# Side-chain requirements of a minibinder against aminodeoxychorismate synthase component 2

The site considered here on aminodeoxychorismate synthase component 2 posed a problem of mixed chemistry. Aromatic and aliphatic side chains lay among serines, amides and charged groups, so a binder had to cover nonpolar surface while compensating polar groups for any water it displaced. The starting design was a 63-residue minibinder that met this surface with two helices.

Target sequence: MILLIDNYDSFTWNLYQYFCELGAQVEVRRNDEITLADIAAIAPRKIVISPGPCTPDESGISLDIIRHYSGTLPILGVCLGHQAIAQVFGARIIRAKQVMHGKTSPVTHTGQGVFRGLNNPLTVTRYHSLLIDPPSLPDCFEVTAWSETQEIMGIRHRQWDLEGVQFHPESILSEQGHELLNNFLHRADL

Starting binder sequence: DLKLLLYYLGLFFKEFGKMFKYYEEIIAEDPNNEEAKEDLAALKKDFEANYKFNEKWYKKLTQ

Predicted structure:
């Protein structure tokens, strides 16, 4: 069972449905309608932090969830959630040079984490005005994807199952969105 | 869950409405801005694809 934290984003529906179409059981809870005690009672196997408006500081319980469960449960952050993961570990979130309002663009990637077996470059949809400031990304993260202008598009903790993407794999025009999310659901066995 | 779908559909129209207005205002101020026109066209395509996904779910929930 996956707990999906909704940061009040319209695309939380797509994200929910993509996971359901992949056969996952998903519980959706808004970022201001759930506590850490509630999460412990739910006992999820994995946590997903949705896209959302504003900055990670306005993401309700999302920062606390990342602080508490990093290294304990798998966490995937999408757009705002990706930024929230980075921010918890000390990265700075800055205004993007160009605001993206529903524009597709190619990303290059390492083929690691959620990018395993995906096309490279991968065509994705972006809806963001904020980015991780690259020099501020802590060494515990590796960058897994980049835009054509070298903006960070993906991060992955070097030790823990803790990963983020800046773009929206759940938007219909994003290439291989189901496959990307399936890589989170079903990590490669060793 | 129809209630959950209607909630996100409301947010969907609100957020896309803001994005359409953003580009439409740029084009109104500078009708020769071809980049903004291309971005608006891409946004319309993006809206239609994602709206079709919601329509698919609406049909499933009402059958």
């Amino acid at each position: 069972m996956i707990l999906l934290i909704d940061n009040y984003d319209s695309f939380t529906w797509n994200l929910y449905q993509y996971f359901c179409e992949l056969g996952a059981q998903v519980e959706v809870r808004r970022n201001d309608e759930i506590t850490l005690a509630d999460i412990a009672a739910i006992a999820p196997r994995k946590i997903v932090i949705s896209p959302g408006p504003c900055t990670p500081d306005e993401s309700g319980i999302s920062l606390d969830i990342i602080r508490h469960y990093s290294g304990t449960l798998p966490i995937l952050g999408v757009c705002l959630g990706h930024q929230a993961i980075a921010q918890v570990f000390g990265a700075r979130i800055i205004r993007a040079k160009q605001v993206m309002h529903g524009k597709t663009s190619p990303v290059t990637h390492t083929g690691q984490g959620v990018f395993r077996g995906l096309n490279n470059p991968l065509t994705v949809t972006r809806y963001h005005s904020l980015l991780i400031d690259p020099p501020s990304l802590p060494d515990c993260f590796e960058v897994t994807a980049w835009s054509e202008t070298q903006e960070i598009m993906g991060i992955r903790h070097r030790q823990w199952d803790l990963e983020g993407v800046q773009f929206h794999p759940e938007s219909i025009l994003s290439e291989q969105g189901h496959e990307l999310l399936n890589n989170f659901l079903h990590r490669a066995d060793l | 869950d129809l209630k959950l779908l209607l909630y996100y559909l409301g947010l969907f129209f609100k957020e896309f409405g803001k994005m359409f207005k953003y580009y439409e205002e740029i084009i109104a101020e500078d009708p020769n801005n071809e980049e903004a026109k291309e971005d608006l066209a891409a946004l319309k395509k993006d809206f239609e694809a994602n709206y079709k996904f919601n329509e698919k779910w609406y049909k499933k929930l009402t059958q």

All structures and binding effects described here came from computation rather than experiment. Each variant was made from the best design available at that point, called the reference, and was compared with it.

## 1. Y51F

The change Y51F left predicted binding essentially unaltered. Binder Y51, on the second helix, had no persistent contact with the target, and neither did the phenylalanine that replaced it. The lost hydroxyl therefore appeared to have no role at the interface, and the starting design remained the reference.

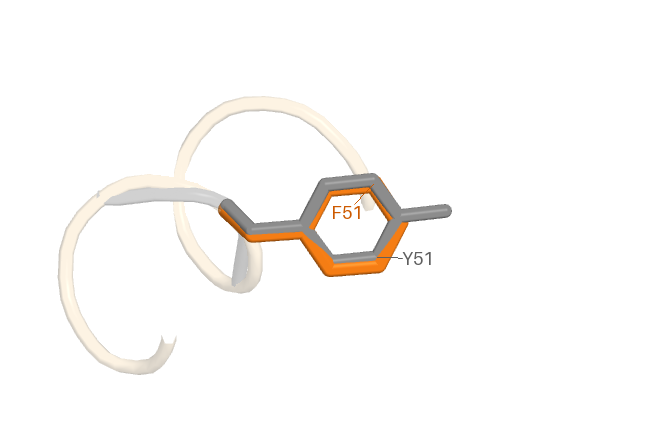
The Y51F change, with the old side chain in gray and the new one in orange; target residues, blue in close-ups, are too distant to be drawn here. In every panel, a dashed line is a polar contact in that particular model; the discussion ignores those that don't recur across predictions.

## 2. F16H

With F16H, predicted binding was stronger, and this variant became the reference. On the first helix, histidine lay against target F11 just as phenylalanine had. The differences arose elsewhere: binder E15 gained packing against target S10 and a hydrogen bond to its backbone, while binder D46 exchanged contact with target L173 for contact with G102. A smaller, more polar ring may have let the neighbouring polar groups settle more favorably, although its own contacts did not explain the gain.

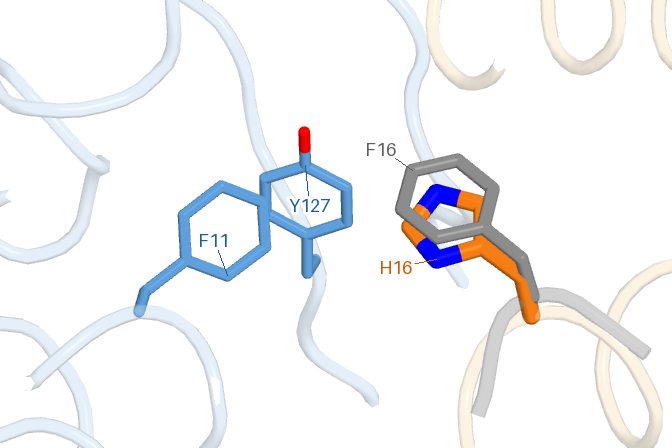
The F16H change beside target F11 and Y127.

## 3. E15I

The E15I variant was far inferior by the score and was discarded. Binder E15 had sat near the like charge of target D9, but it had also hydrogen-bonded to both the side chain and the backbone of target S10. Isoleucine only grazed S10, and contacts of binder L11 with target D9 and of binder D46 with target G102 disappeared. Any relief of charge repulsion was apparently outweighed by the loss of a long side chain able to engage this polar patch.

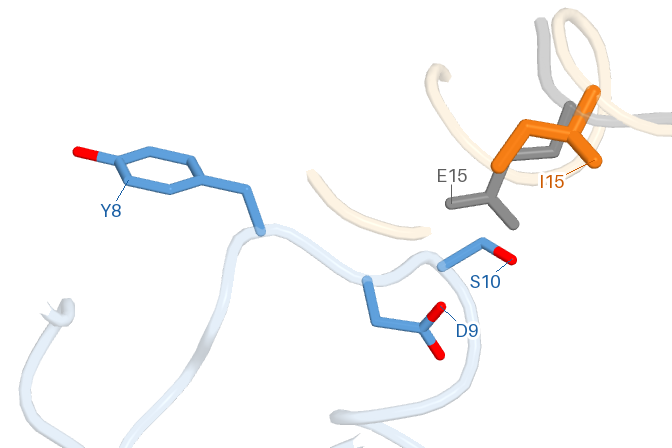
The E15I change with target Y8, D9 and S10.

## 4. A49G

Predicted binding weakened with A49G, so alanine was retained. The methyl group of binder A49, on the second helix, had rested against I172 and L173 in a target loop, whereas glycine kept only marginal contact with I172. The cost probably reflected this lost hydrophobic packing, perhaps compounded by the low helix propensity of glycine.

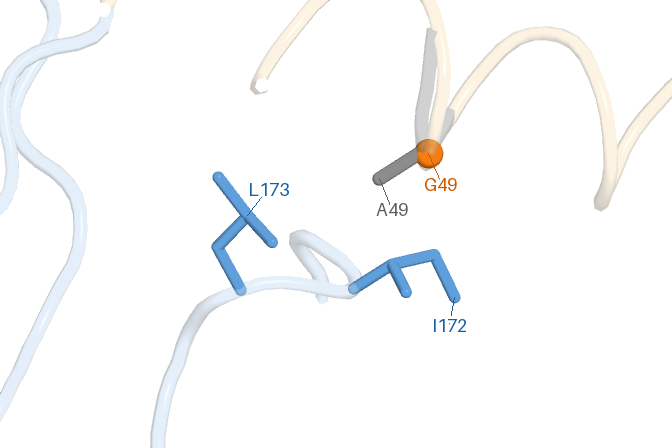
The A49G change next to target I172 and L173.

## 5. N50S

N50S made predicted binding much weaker and was not carried forward. Binder N50, on the second helix, had formed hydrogen bonds to target N14, S171 and the backbone of I172, while fitting against F11 and I172. Serine kept none of these bonds and scarcely reached the two nonpolar residues. Binder E15 and D46 also lost packing against target S10 and G102, respectively. A short hydroxyl side chain seemed unable to replace an amide that could donate and accept hydrogen bonds farther from the helix.

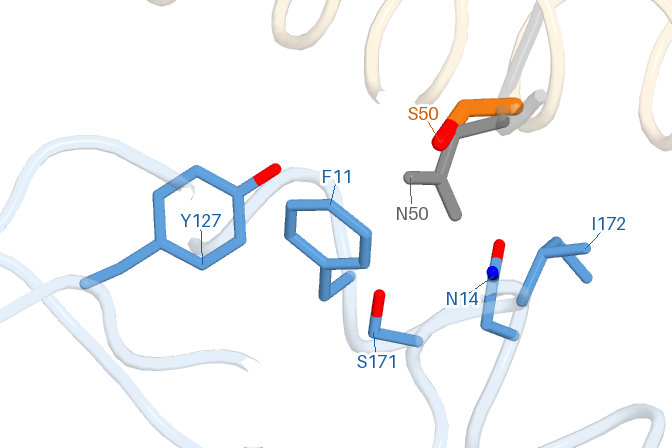
The N50S change among target F11, N14, Y127, S171 and I172.

## 6. L4A

The L4A variant was comparable to the reference by the score and did not replace it. In the reference, binder L4, near the start of the first helix, made only glancing contact with target W13, and alanine did the same. The extra bulk of leucine thus seemed to contribute little.

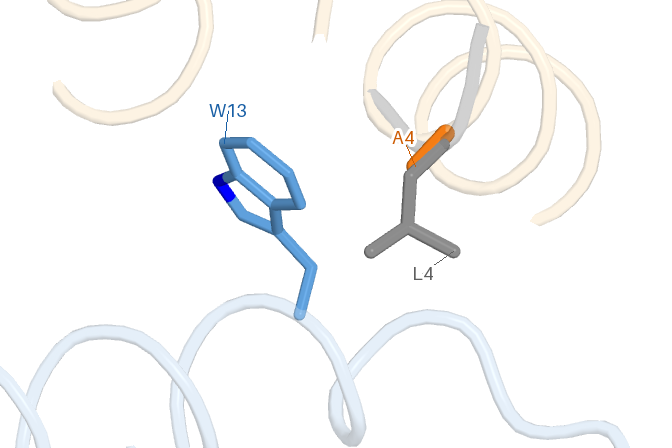
The L4A change near target W13.

## 7. E15K

Reversing a charge with E15K had no appreciable effect on predicted binding, and glutamate was kept. Lysine gave up the hydrogen bonds to target S10, but formed a salt bridge with target D9 and lay against F11 and Y127. One set of interactions plausibly compensated for the other. Together with E15I, this suggested that the position needed a long side chain with a polar end that found a partner, and that either charge could serve.

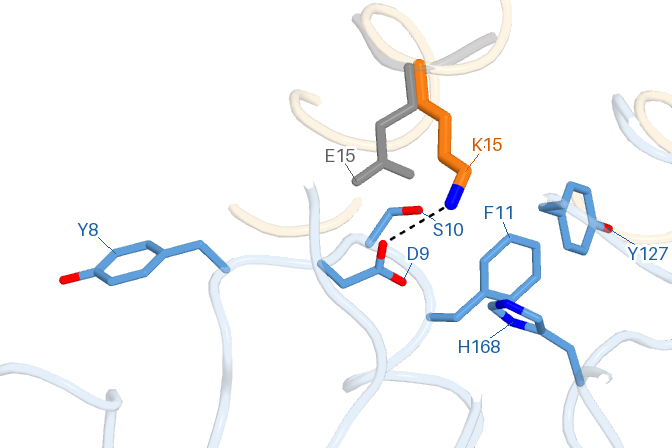
The E15K change with target Y8, D9, S10, F11, Y127 and H168.

## 8. L11Q

L11Q proved markedly inferior by the score, leaving the reference in place. Binder L11, on the first helix, had covered target Y8, D9 and S10, of which glutamine retained only S10. Binder Y8 also lost its packing against target S10, and binder E15 lost its bond to that residue's backbone along with its proximity to target D9. A new contact between binder L61 and target W13 did not make up the deficit. Leucine probably helped to seat this whole stretch of helix, a role that the more flexible, polar glutamine filled poorly.

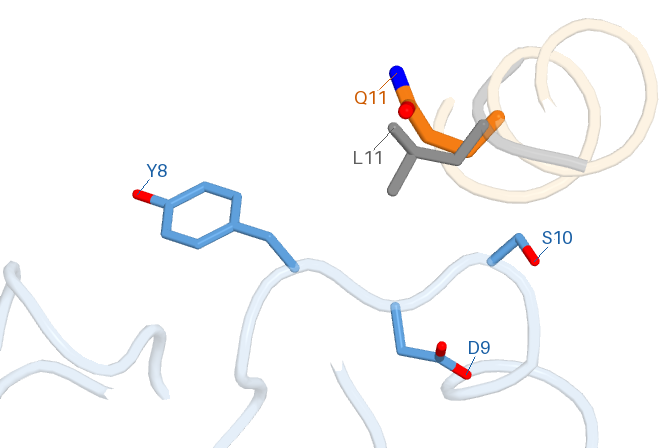
The L11Q change beside target Y8, D9 and S10.

## 9. D46F

Predicted binding was far weaker after D46F, and the change was rejected. Binder D46, on the second helix, had contacted target G102 and Y127 and hydrogen-bonded to the latter. Phenylalanine lost that bond but touched a broader surface, comprising target F11, G102, T125, Y127 and L173.

Contacts along the first helix changed as well. Binder H16 left target F11 and bonded to Y127, binder L4 and F12 gained contact with target Y16 and S10, respectively, and binder E15 and Y22 lost packing against target S10 and H101. The bulky ring may have disturbed the fit of both helices while removing a useful polar interaction, so that wider contact brought no net benefit.

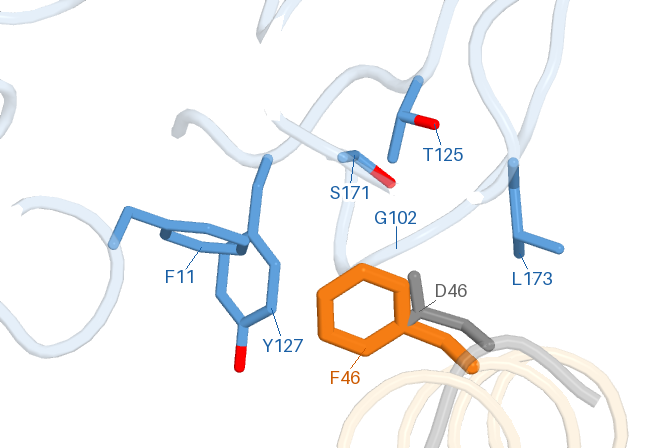
The D46F change among target F11, G102, T125, Y127, S171 and L173.

## 10. H16Y

The H16Y variant was superior by the score and was adopted as the reference. Whereas binder H16 had rested against target F11, tyrosine formed a hydrogen bond with target Y127, presumably owing to the reach of its hydroxyl. The progression from phenylalanine through histidine to tyrosine suggested a preference for an aromatic side chain bearing a polar group, especially one that could reach a partner on the target.

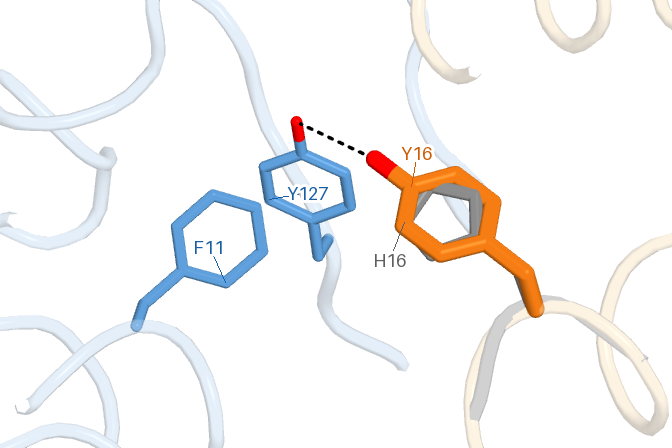
The H16Y change with target F11 and Y127.

## 11. N54M

N54M strengthened predicted binding and was carried forward alongside binder Y16. On the second helix, asparagine had hydrogen-bonded to target W13, whereas methionine packed against it. The gain came despite the additional loss of the bond between binder N50 and target N14. A flexible thioether suits the broad surface of an indole, and covering that surface was probably worth more than a hydrogen bond for which water could compete.

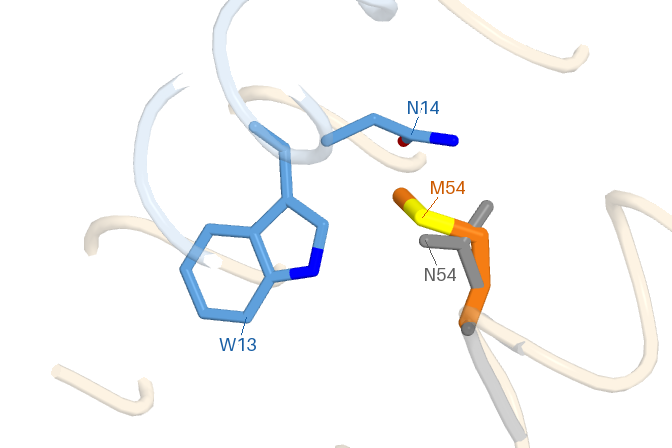
The N54M change beside target W13 and N14.

## 12. N50T

With N50T, the design was inferior by the score, and asparagine stayed. In this reference, binder N50 still bonded to target S171 and the backbone of I172 and packed against F11 and I172. Threonine lost both bonds and merely brushed F11 and I172. As with serine, the likely cause was a side chain lacking the reach and bonding geometry of the amide.

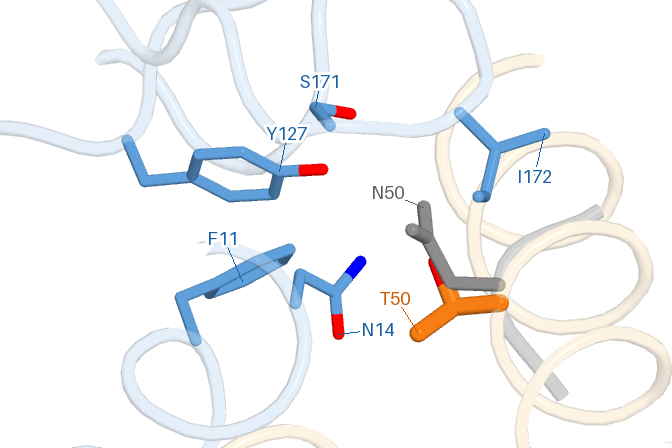
The N50T change among target F11, N14, Y127, S171 and I172.

## 13. D39Y

Predicted binding was about the same with D39Y, which was not adopted. Binder D39, on the second helix, had formed a salt bridge with target K103. Tyrosine instead lay against target Q98, M100 and K103, and binder Y23 gained a hydrogen bond to the backbone of target H101. These new interactions appeared roughly to balance the lost ion pair.

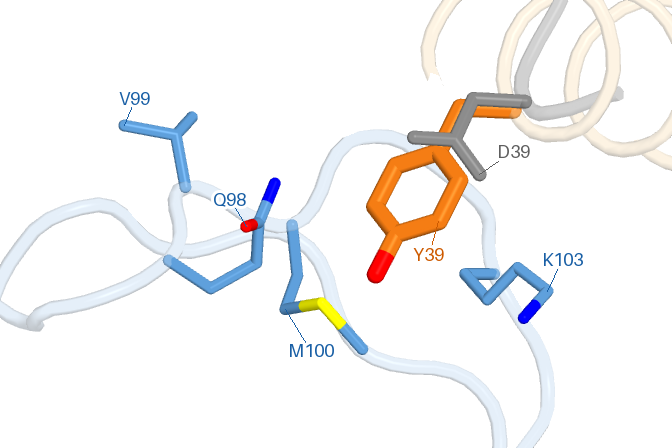
The D39Y change with target Q98, V99, M100 and K103.

## 14. Y23H

Y23H was neither superior nor inferior by the score, so the reference stood. Both rings, projecting from the first helix, made contact with target H101, and histidine added a hydrogen bond to it. That bond may have done little more than repay the cost of removing water from the two partners.

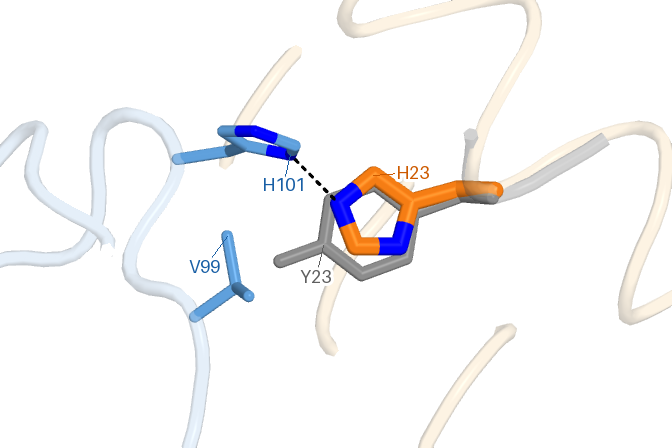
The Y23H change near target V99 and H101.

## 15. L5Y

The L5Y variant matched the reference in predicted binding and was set aside. Tyrosine, like binder L5 before it, leaned on target W13 from the beginning of the first helix, and binder L61 gained contact with the same residue. An aromatic ring seemed to offer no advantage over leucine here.

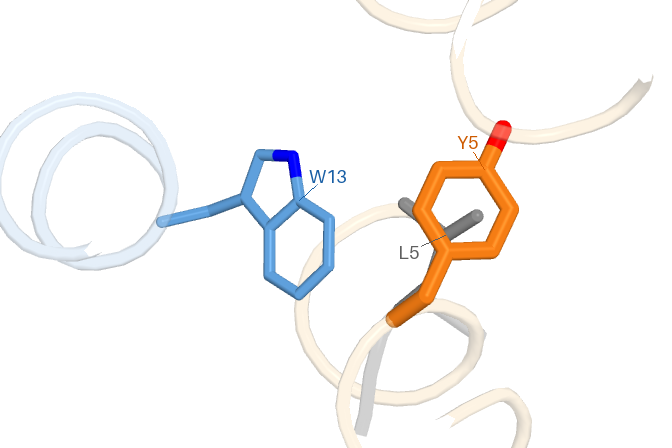
The L5Y change beside target W13.

## The resulting design and the preferences of the site

The best design was variant 11, which differed from the start by F16Y/N54M, the tyrosine having arrived by way of histidine. It was far superior to the starting design by the score, and its interface was predicted with confidence.

Final binder sequence: DLKLLLYYLGLFFKEYGKMFKYYEEIIAEDPNNEEAKEDLAALKKDFEANYKFMEKWYKKLTQ

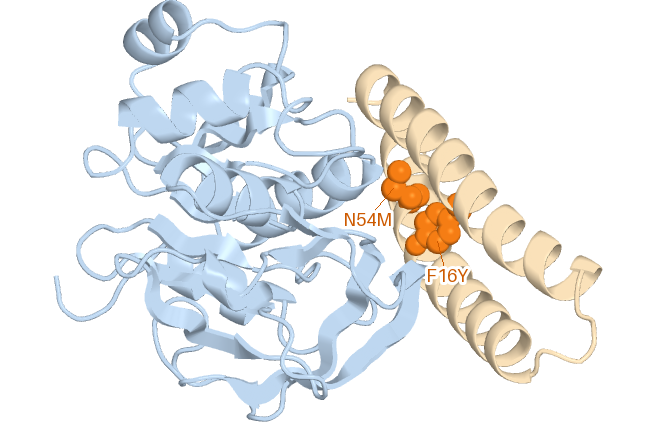
The final complex, with the target in pale blue, the binder in pale orange and the side chains changed by F16Y/N54M as orange spheres.

On the binder's first helix, the predictions favored leucine at position 11 against target Y8, D9 and S10, a long side chain of either charge at 15, and tyrosine at 16 within bonding distance of target Y127. On the second, they favored aspartate at 46 for target Y127, alanine at 49 against target I172 and L173, asparagine at 50 for target S171 and the I172 backbone, and nonpolar methionine at 54 against target W13. Binder Y8, F53 and W57 also packed around W13, and binder M19 and Y22 against target H101, but their contributions were not tested.

Binder positions 4, 5, 23, 39 and 51 tolerated the single alternative tried at each. The changes to avoid, according to the predictions, were a polar amide at 11, a branched hydrophobic residue at 15, a bulky ring at 46, glycine at 49 and short hydroxyl side chains at 50. Overall, the modelled site favored nonpolar cover over target W13 and well-placed polar partners around target D9, S10, Y127 and S171.